# Side-chain changes in a minibinder against a diguanylate cyclase

The target is a diguanylate cyclase from Sphingomonadaceae.

Target sequence: MKQHAYNDVLTGLSNRRFFVESLEERVARCRRYGDNCAVLFLDVDKLKTINDEHGHAAGDALLVRLAEMLKTYTRTTDVVARIGGDEFGLLLDHLNADQVVDKIHFLIEQFGLEKLVHEGKILPLAASIGYCFVGPQDTTEGLMSRADASMYRAKGKSE

Starting minibinder: MKEIVFTLNNKVFTLKLSPEKDENSKDYKDYASYYVEIQFSEEPTEEEKKELRKKFREFFKEIL

Computed backbone of the complex, before any changes:
């Protein structure tokens, strides 16, 4: 299988195609075995503002740094993907709700402590993070749509 | 929406966080949505990072 078919060129993460296919497999495992999987989405807000103020290289550097942190702080069996220009998706297996919340808080802590310096300037981070669990009645399409809606609600509250 | 702003050696740190858990939603597994903003005026030293980590942990305990 060709690497470009499943990988994001900028970050080296899995791409949207791989993410959706992996999610289909988790939906099947949930239905067949009752396996637990959390679907987490992270959207980088105001990426255009960073690009406008610091150049497109700064926006790319921010995405690459976030990708590195997300990969560093997840397990090799988890899925970490860039599924859109400013959007990341994670599949986190075998975590309960408290553990998922703990993971999100830990990631936010690391985002704050591992600041990106690009050409001598600290880039700010604004992000929307939402999650849900795969259930036996879910479809891949439905989960992708619900995750989008969850992130929209988070964004709306920031306004 | 919760916010902390604090100063460490004339450096300003801002964290905005909007954690929400909908335990009553029948749509059905949205357990939290978060908006986060993080900004420093200058890069923290390793000693300042230790204090910041302590502040982060206190802040998360207060909103949980």
């Amino acid at each position: 299988m060709k690497q470009h078919a499943y990988n994001d060129v900028l970050t080296g993460l899995s791409n949207r195609r791989f993410f959706v296919e992996s999610l289909e497999e988790r939906v099947a495992r949930c239905r067949r075995y009752g396996d637990n999987c959390a679907v987490l989405f992270l959207d980088v807000d105001k990426l255009k503002t960073i690009n406008d103020e610091h150049g497109h290289a700064a926006g790319d550097a921010l995405l690459v740094r976030l990708a590195e942190m997300l990969k560093t702080y997840t397990r090799t069996t988890d899925v970490v993907a860039r599924i859109g220009g400013d959007e990341f998706g994670l599949l986190l297996d075998h975590l309960n709700a408290d553990q998922v919340v703990d993971k999100i808080h830990f990631l936010i802590e690391q985002f704050g402590l591992e600041k990106l310096v690009h050409e001598g300037k600290i880039l700010p981070l604004a992000a929307s993070i939402g999650y849900c669990f795969v259930g036996p009645q879910d479809t891949t399409e439905g989960l992708m749509s619900r995750a989008d809606a969850s992130m929209y609600r988070a964004k709306g509250k920031s306004e | 929406m919760k916010e902390i702003v604090f100063t460490l050696n004339n450096k300003v740190f801002t964290l905005k966080l909007s954690p929400e858990k909908d335990e009553n939603s029948k749509d059905y597994k949205d357990y939290a949505s978060y908006y986060v903003e993080i900004q420093f005026s200058e890069e923290p030293t390793e000693e300042e990072k230790k204090e910041l980590r302590k502040k982060f942990r206190e802040f998360f305990k207060e909103i949980l």

However plausible they look, the structures and binding effects described here are all computed, not measured.

## The binder's helix and the loop before strand 3

The first trial is R53K, and its predicted effect on binding is essentially nil. In the binder's helix, R53 lies against target E109 and L113 and forms a salt bridge with E109. Lysine rests on the same residues but gives up the bridge, so that ion pair seems dispensable. The starting design remains the parent sequence, the best so far and the one on which the next change is made.

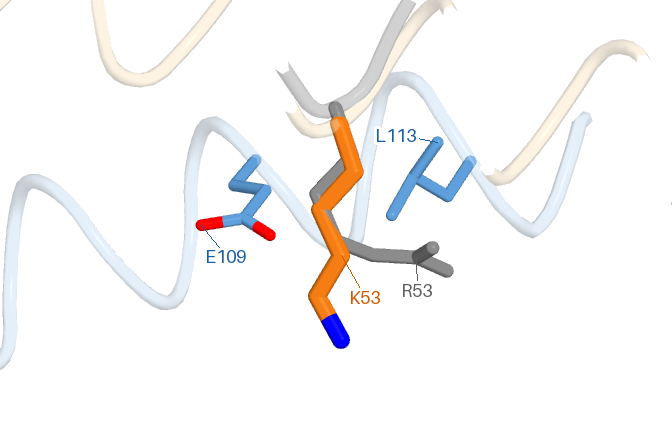
R53K beside target E109 and L113, with the old side chain in gray, the new one in orange and the target's residues in blue. Dashes in these pictures mark polar contacts in a single prediction; the text goes by what most predictions agree on, which may be fewer bonds.

In the D27S variant, the modelled interaction with the target is preserved. Neither aspartate nor serine makes a lasting target contact from this binder loop, which probably explains why the charge can go. The change is not kept.

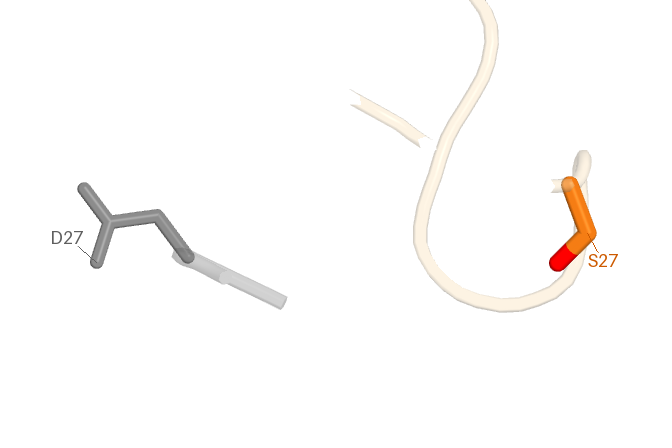
D27S, with the old binder laid onto the new pose and no target residue near enough to draw.

## Strand 3 and its neighbours

Introducing E20L+S33E+V36E+E43F is predicted to lower binding. In the parent sequence, E20 pairs with target K157, S33 grazes the target around I129 and G130, and E43 brushes target V117 and I122. Binder V36 sits against target A127 and shares backbone hydrogen bonding with it, part of the pairing that joins the binder's third strand to the target's sheet.

The variant cannot be placed reliably, so its contacts are unknown. Carboxylates along a paired strand may be costly to desolvate, but no single change can be blamed, and the set is dropped.

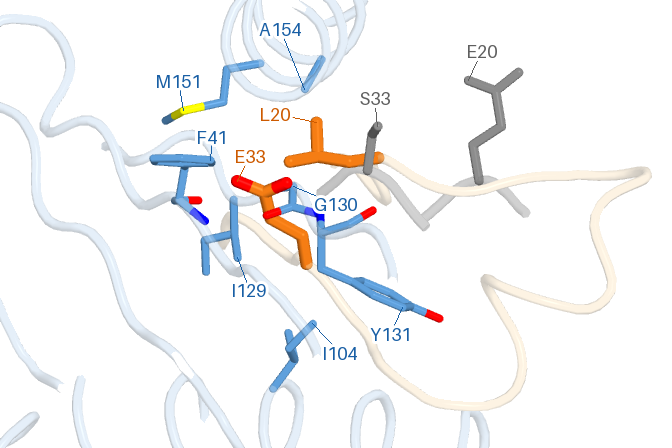
S33E and E20L, with the variant laid onto the earlier pose, among target residues including I129, G130, Y131 and A154.

For Y34H+Y35W+R53L+F60Y, predicted binding moves downward. Binder Y34 lies against target I104 and H105, hydrogen bonds to H105 and pairs with the backbone of I129, while its neighbour Y35 meets target D45, A126 and S158. From the helix, R53 reaches target E109 and L113, and F60 covers H105 and I108. The variant has no dependable pose. The rings stay aromatic but differ in size and polarity, so they may fit less well, though their effects cannot be separated from that of R53L. The parent sequence stands.

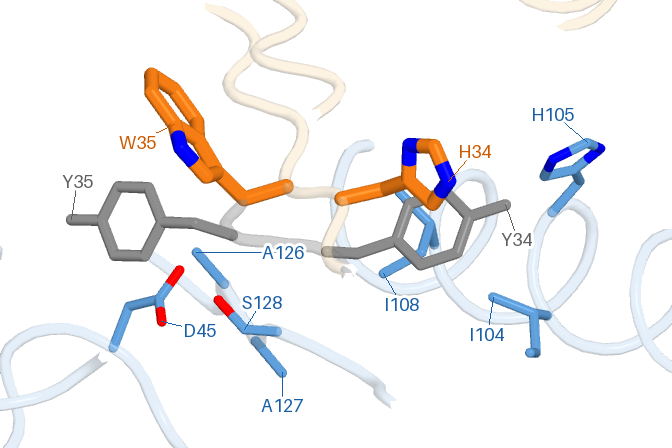
Y34H and Y35W, with target residues including D45, I104, H105 and A126.

In the S33T variant, computed binding holds about level. Serine only skims target I129, G130, S150 and A154, whereas threonine, with the same hydroxyl and an added methyl, hydrogen bonds to S150. Elsewhere, binder E20 loses its packing and salt bridge with target K157, and binder F40 leaves target K115. The gain and the losses may cancel, and the change is not carried forward.

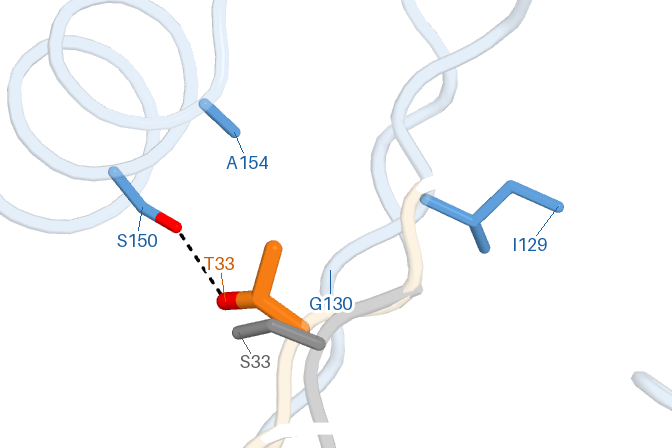
S33T beside target I129, G130, S150 and A154.

Introducing K29I is expected to weaken binding. From the loop before strand 3, binder K29 lays its chain against target F133 and forms a salt bridge with D138. Isoleucine offers hydrocarbon but no charge, and the variant's position on the target is uncertain. The lost ion pair is a reasonable suspect, as is the effect of a branched residue on the loop. K29 stays.

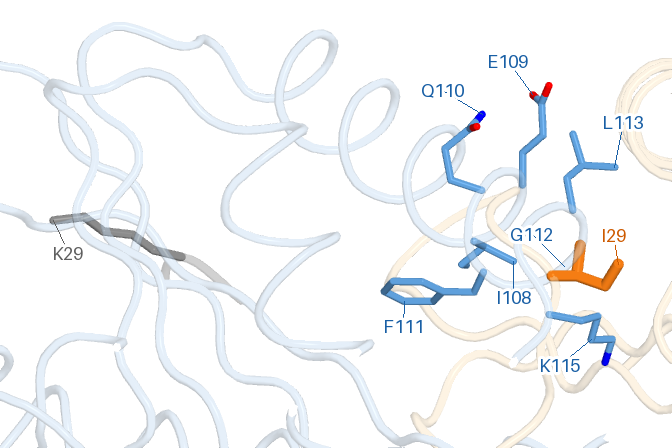
K29I, with the variant laid onto the earlier pose and target I108 through L113 and K115 drawn.

With I38E, the direction of predicted binding is down. Binder I38 pairs its backbone with target L125 and sets its side chain against F111 and G112. No trustworthy arrangement emerges for the glutamate variant. A carboxylate would probably be poorly compensated on that nonpolar patch, and the parent sequence keeps isoleucine.

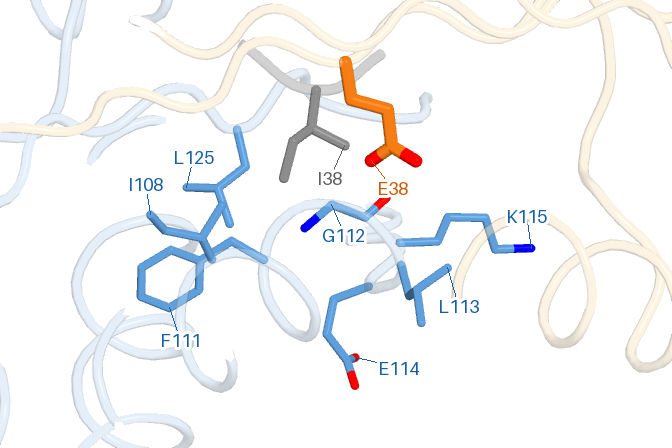
I38E among target residues including F111, G112 and L125.

In the F40E+R53S+F60V+L64T variant, the modelled interaction is weakened. Binder F40 had rested on target K115, R53 on E109 and L113, F60 on H105 and I108, and the terminal L64 on H105. Every replacement is smaller or more polar, so the binder plausibly loses much of its cover over the target helix. The pose is too uncertain to confirm this, the changes cannot be judged separately, and none is retained.

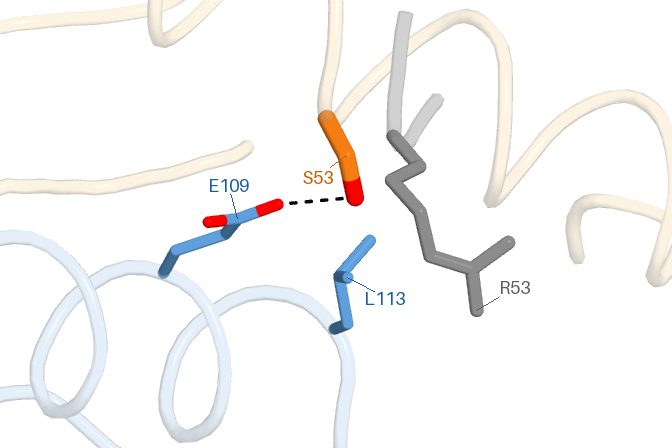
R53S beside target E109 and L113.

Introducing Y35F lowers predicted binding. Only a hydroxyl is removed from the binder ring that meets target D45, A126 and S158, yet the variant no longer docks convincingly. The hydroxyl may suit that partly polar setting, but the tyrosine shows no hydrogen bond to the target, so the contacts do not really explain the loss. Y35 remains.

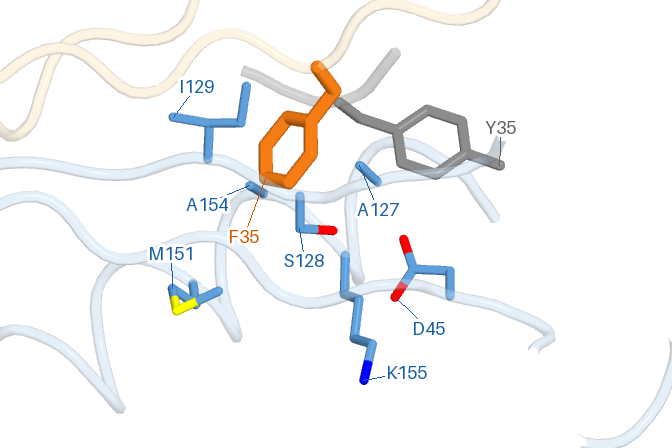
Y35F, with the variant laid onto the earlier pose, near target residues including D45, A127 and S128.

## The helix and the loops flanking strand 3

For E42D, there is no appreciable shift in computed binding. This binder residue lies in the loop between strand 3 and the helix, and it only brushes target I122 at either length. Shortening it keeps the charge and disturbs little, and the parent sequence is unchanged.

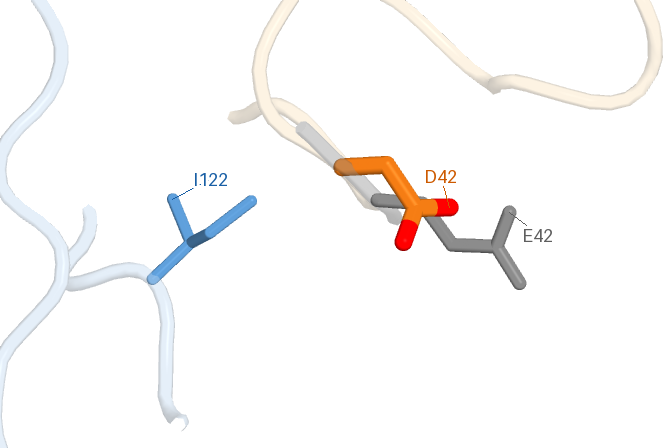
E42D beside target I122.

In the L52E variant, the interaction is predicted to be weaker. L52, in the binder's helix, makes only glancing contact with target L113, and the glutamate variant cannot be positioned with any certainty. So slight a contact hardly accounts for the result. The leucine may support the binder's own core, or a charge may be unwelcome beside L113. The change is discarded.

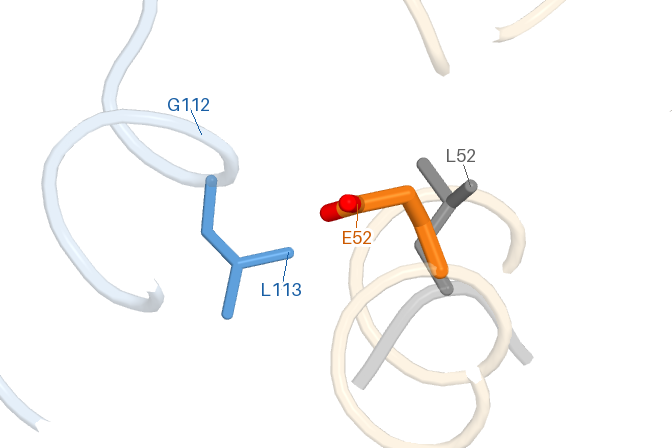
L52E, with the variant laid onto the earlier pose, beside target G112 and L113.

Introducing F56N is expected to reduce binding. The ring of binder F56 spreads across target E109, G112 and L113, where the glycine leaves room for a close approach to the helix. Asparagine is small and polar and probably cannot supply that nonpolar surface, although there is no reliable pose to inspect. The parent sequence keeps F56.

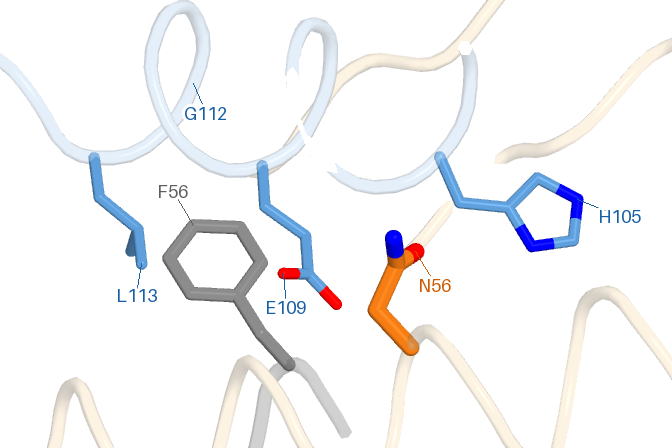
F56N with target H105, E109, G112 and L113.

With E43D, predicted binding stays about where it was. The binder's glutamate skirts target V117 and I122, while the shorter aspartate settles against K115. Meanwhile binder E20 stops packing against target K157. This looks like an even exchange of peripheral contacts, and it is not adopted.

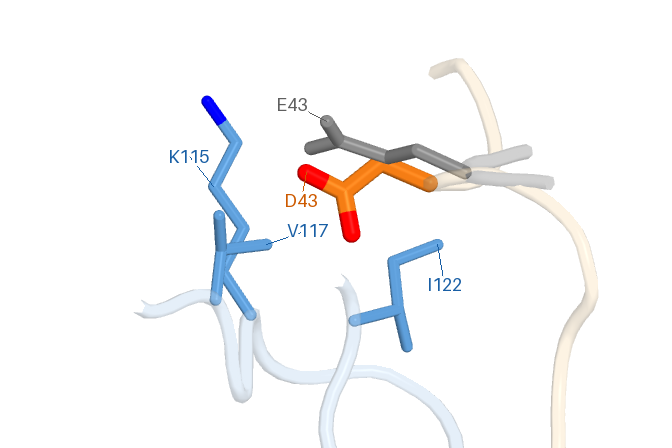
E43D with target K115, V117 and I122.

In the D30M variant, computed binding is weakened. Binder D30 forms a salt bridge with target R146 that neutral methionine cannot make, and the variant's placement is unresolved. Together with K29I, this suggests that the loop benefits from charges complementary to the target's. D30 stays.

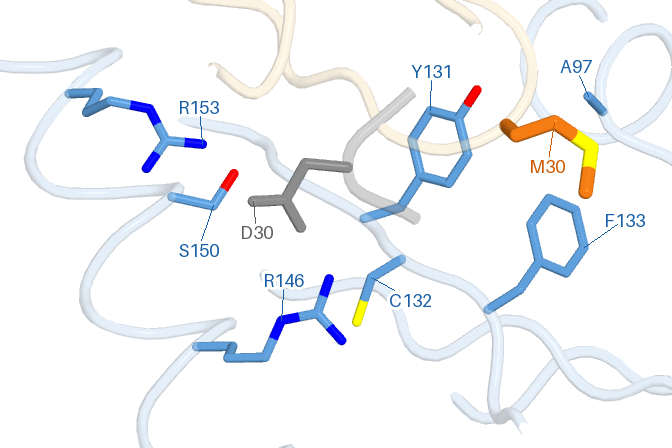
D30M, with the variant laid onto the earlier pose, among target residues including Y131, F133 and R146.

## Strand 2 and the loop that follows

Introducing L17M is predicted to raise binding. From the binder's second strand, leucine scarcely reaches target I108, whereas the longer, more flexible methionine lies against it. Elsewhere, binder Y34 loses its hydrogen bond to target H105, F40 its contact with target K115, and F56 its contact with target L113. Better nonpolar cover of I108 apparently outweighs these losses, and L17M enters the parent sequence.

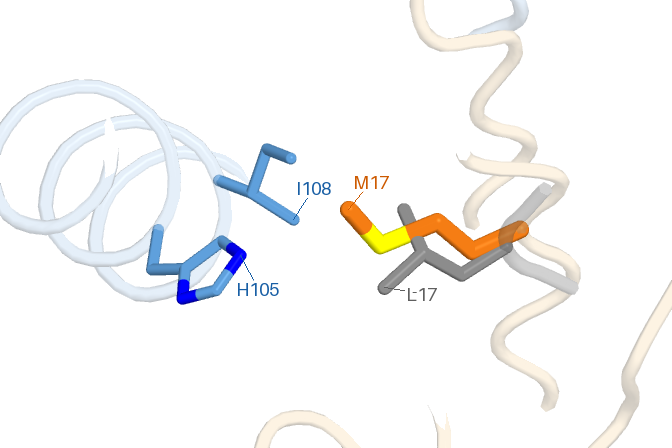
L17M beside target H105 and I108.

For L15M, made on this new parent sequence, predicted binding falls steeply. Binder L15 lies on the same face of strand 2 and also just grazes target I108, but this time the substitution leaves no credible pose. The contacts do not explain so large a drop. One possibility is that methionine fits poorly among the binder side chains currently around it. The change is set aside.

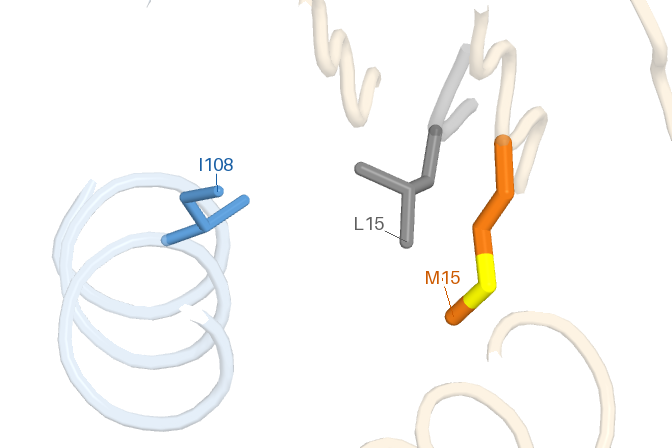
L15M beside target I108.

In the E20R variant, the modelled interaction is greatly weakened. Binder E20 lies against target K157 and forms a salt bridge with it, and with arginine the complex becomes ill defined. S33T lost that bridge at no evident net cost, so its absence alone is an unlikely cause. Repulsion from target K157 and nearby R153 seems more plausible. E20 is retained.

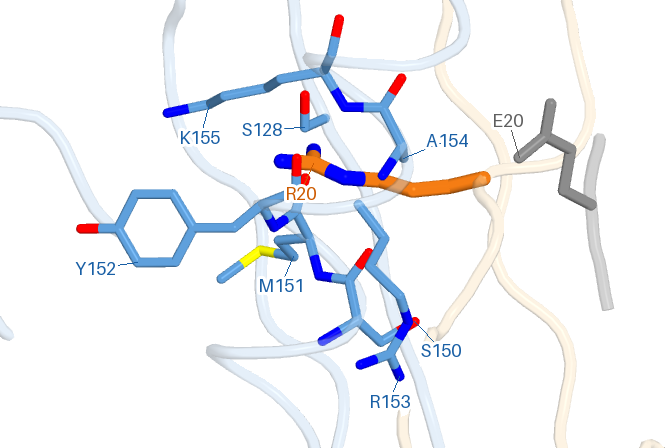
E20R, with the variant laid onto the earlier pose, near target residues including S150, R153 and K155.

## Along the target helix and its C-terminal end

Introducing F40K is predicted to raise binding by a large margin. In the current parent sequence, F40 on strand 3 rests against target G112 and I122. Lysine keeps those contacts and adds hydrogen bonds to the backbone of target G112 and E114. Carbonyls at the C-terminal end of a helix often lack partners, so an ammonium group on a long chain is well suited to cap them, which probably explains the gain.

Binder Y35 also picks up target A127, and E43 hydrogen bonds to the backbone of target L116. In return, binder Q39 leaves target P124, and K49 loses its hydrogen bond to the backbone of target L113. F40K joins L17M in the parent sequence.

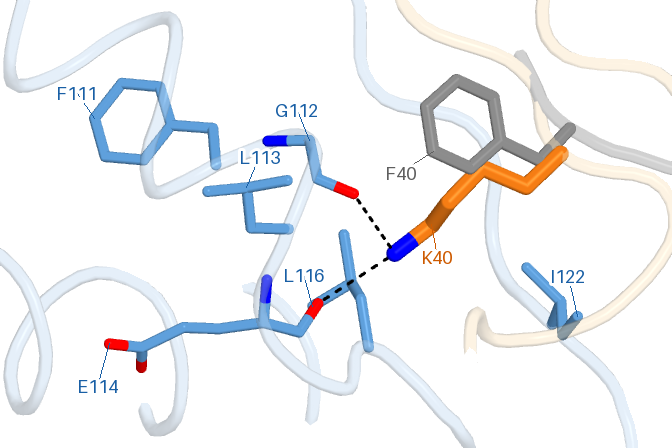
F40K among target residues including G112, E114 and I122.

With L15M+F56I+F60M+L64E, predicted binding moves upward. Binder M15 now sits against target I108, which leucine only grazed. I56 keeps the contact with target E109 but trades G112 for L113, and M60 covers target H105 and I108 as phenylalanine did. E64 reaches target H105, whereas L64 had no lasting contact in this parent sequence. Elsewhere, binder F13 gains target G112, Y31 gains target Y131, and R57 lies against target E109, while binder K40 gives up its packing against G112 and I122 but keeps its hydrogen bonds.

L15M was very costly alone, so its effect seems to depend on its surroundings. Replacing the bulky rings at binder positions 56 and 60 may make room for it, but F40K is also present now, and no change here can take individual credit. The whole set is kept.

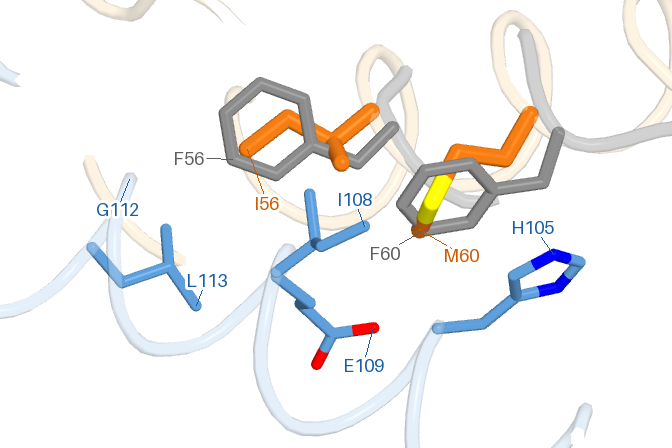
F60M and F56I with target H105, I108, E109, G112 and L113.

## The interface as a whole

The best design carries L15M+L17M+F40K+F56I+F60M+L64E. Its predicted binding is far better than the starting design's, and its interface is modelled with confidence.

Final minibinder: MKEIVFTLNNKVFTMKMSPEKDENSKDYKDYASYYVEIQKSEEPTEEEKKELRKKIREFMKEIE

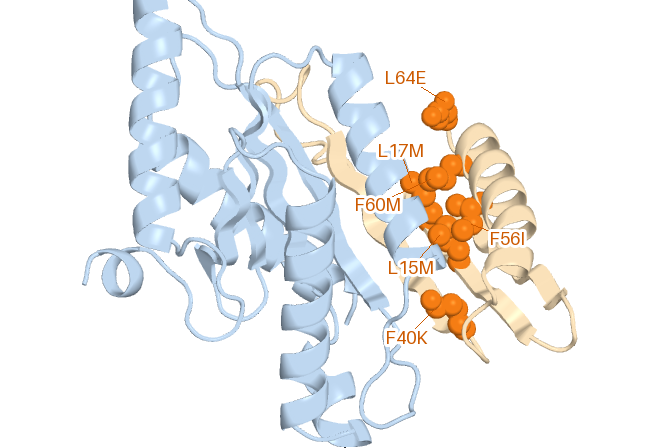
The whole final complex, with the target in pale blue, the binder in pale orange and the side chains that differ from the start as orange spheres.

The predictions favor a binder that extends the target's sheet, with the backbones of binder A32, Y34, V36 and I38 paired to target Y131, I129, A127 and L125. Along that strand they prefer tyrosine to phenylalanine at 35 and a nonpolar side chain at 38. The clearest gain from a single change comes from lysine at 40, which reaches the target backbone at G112 and E114.

Over target H105, I108 and L113, they favor a fitted nonpolar surface: methionine at binder position 17, leucine at 52, and M15, I56 and M60 taken together with E64. Around the edge they favor complementary charges. Binder E20 faces target K157, and R53 and R57 face E109, although lysine serves about as well at 53. Binder K29 and D30 are also worth keeping, even though their starting salt bridges are absent from the final model.

The predictions argue against a carboxylate at binder position 38 or 52, a small polar residue at 56, a positive charge at 20, nonpolar replacements at 29 or 30, and methionine at 15 without accompanying changes around it.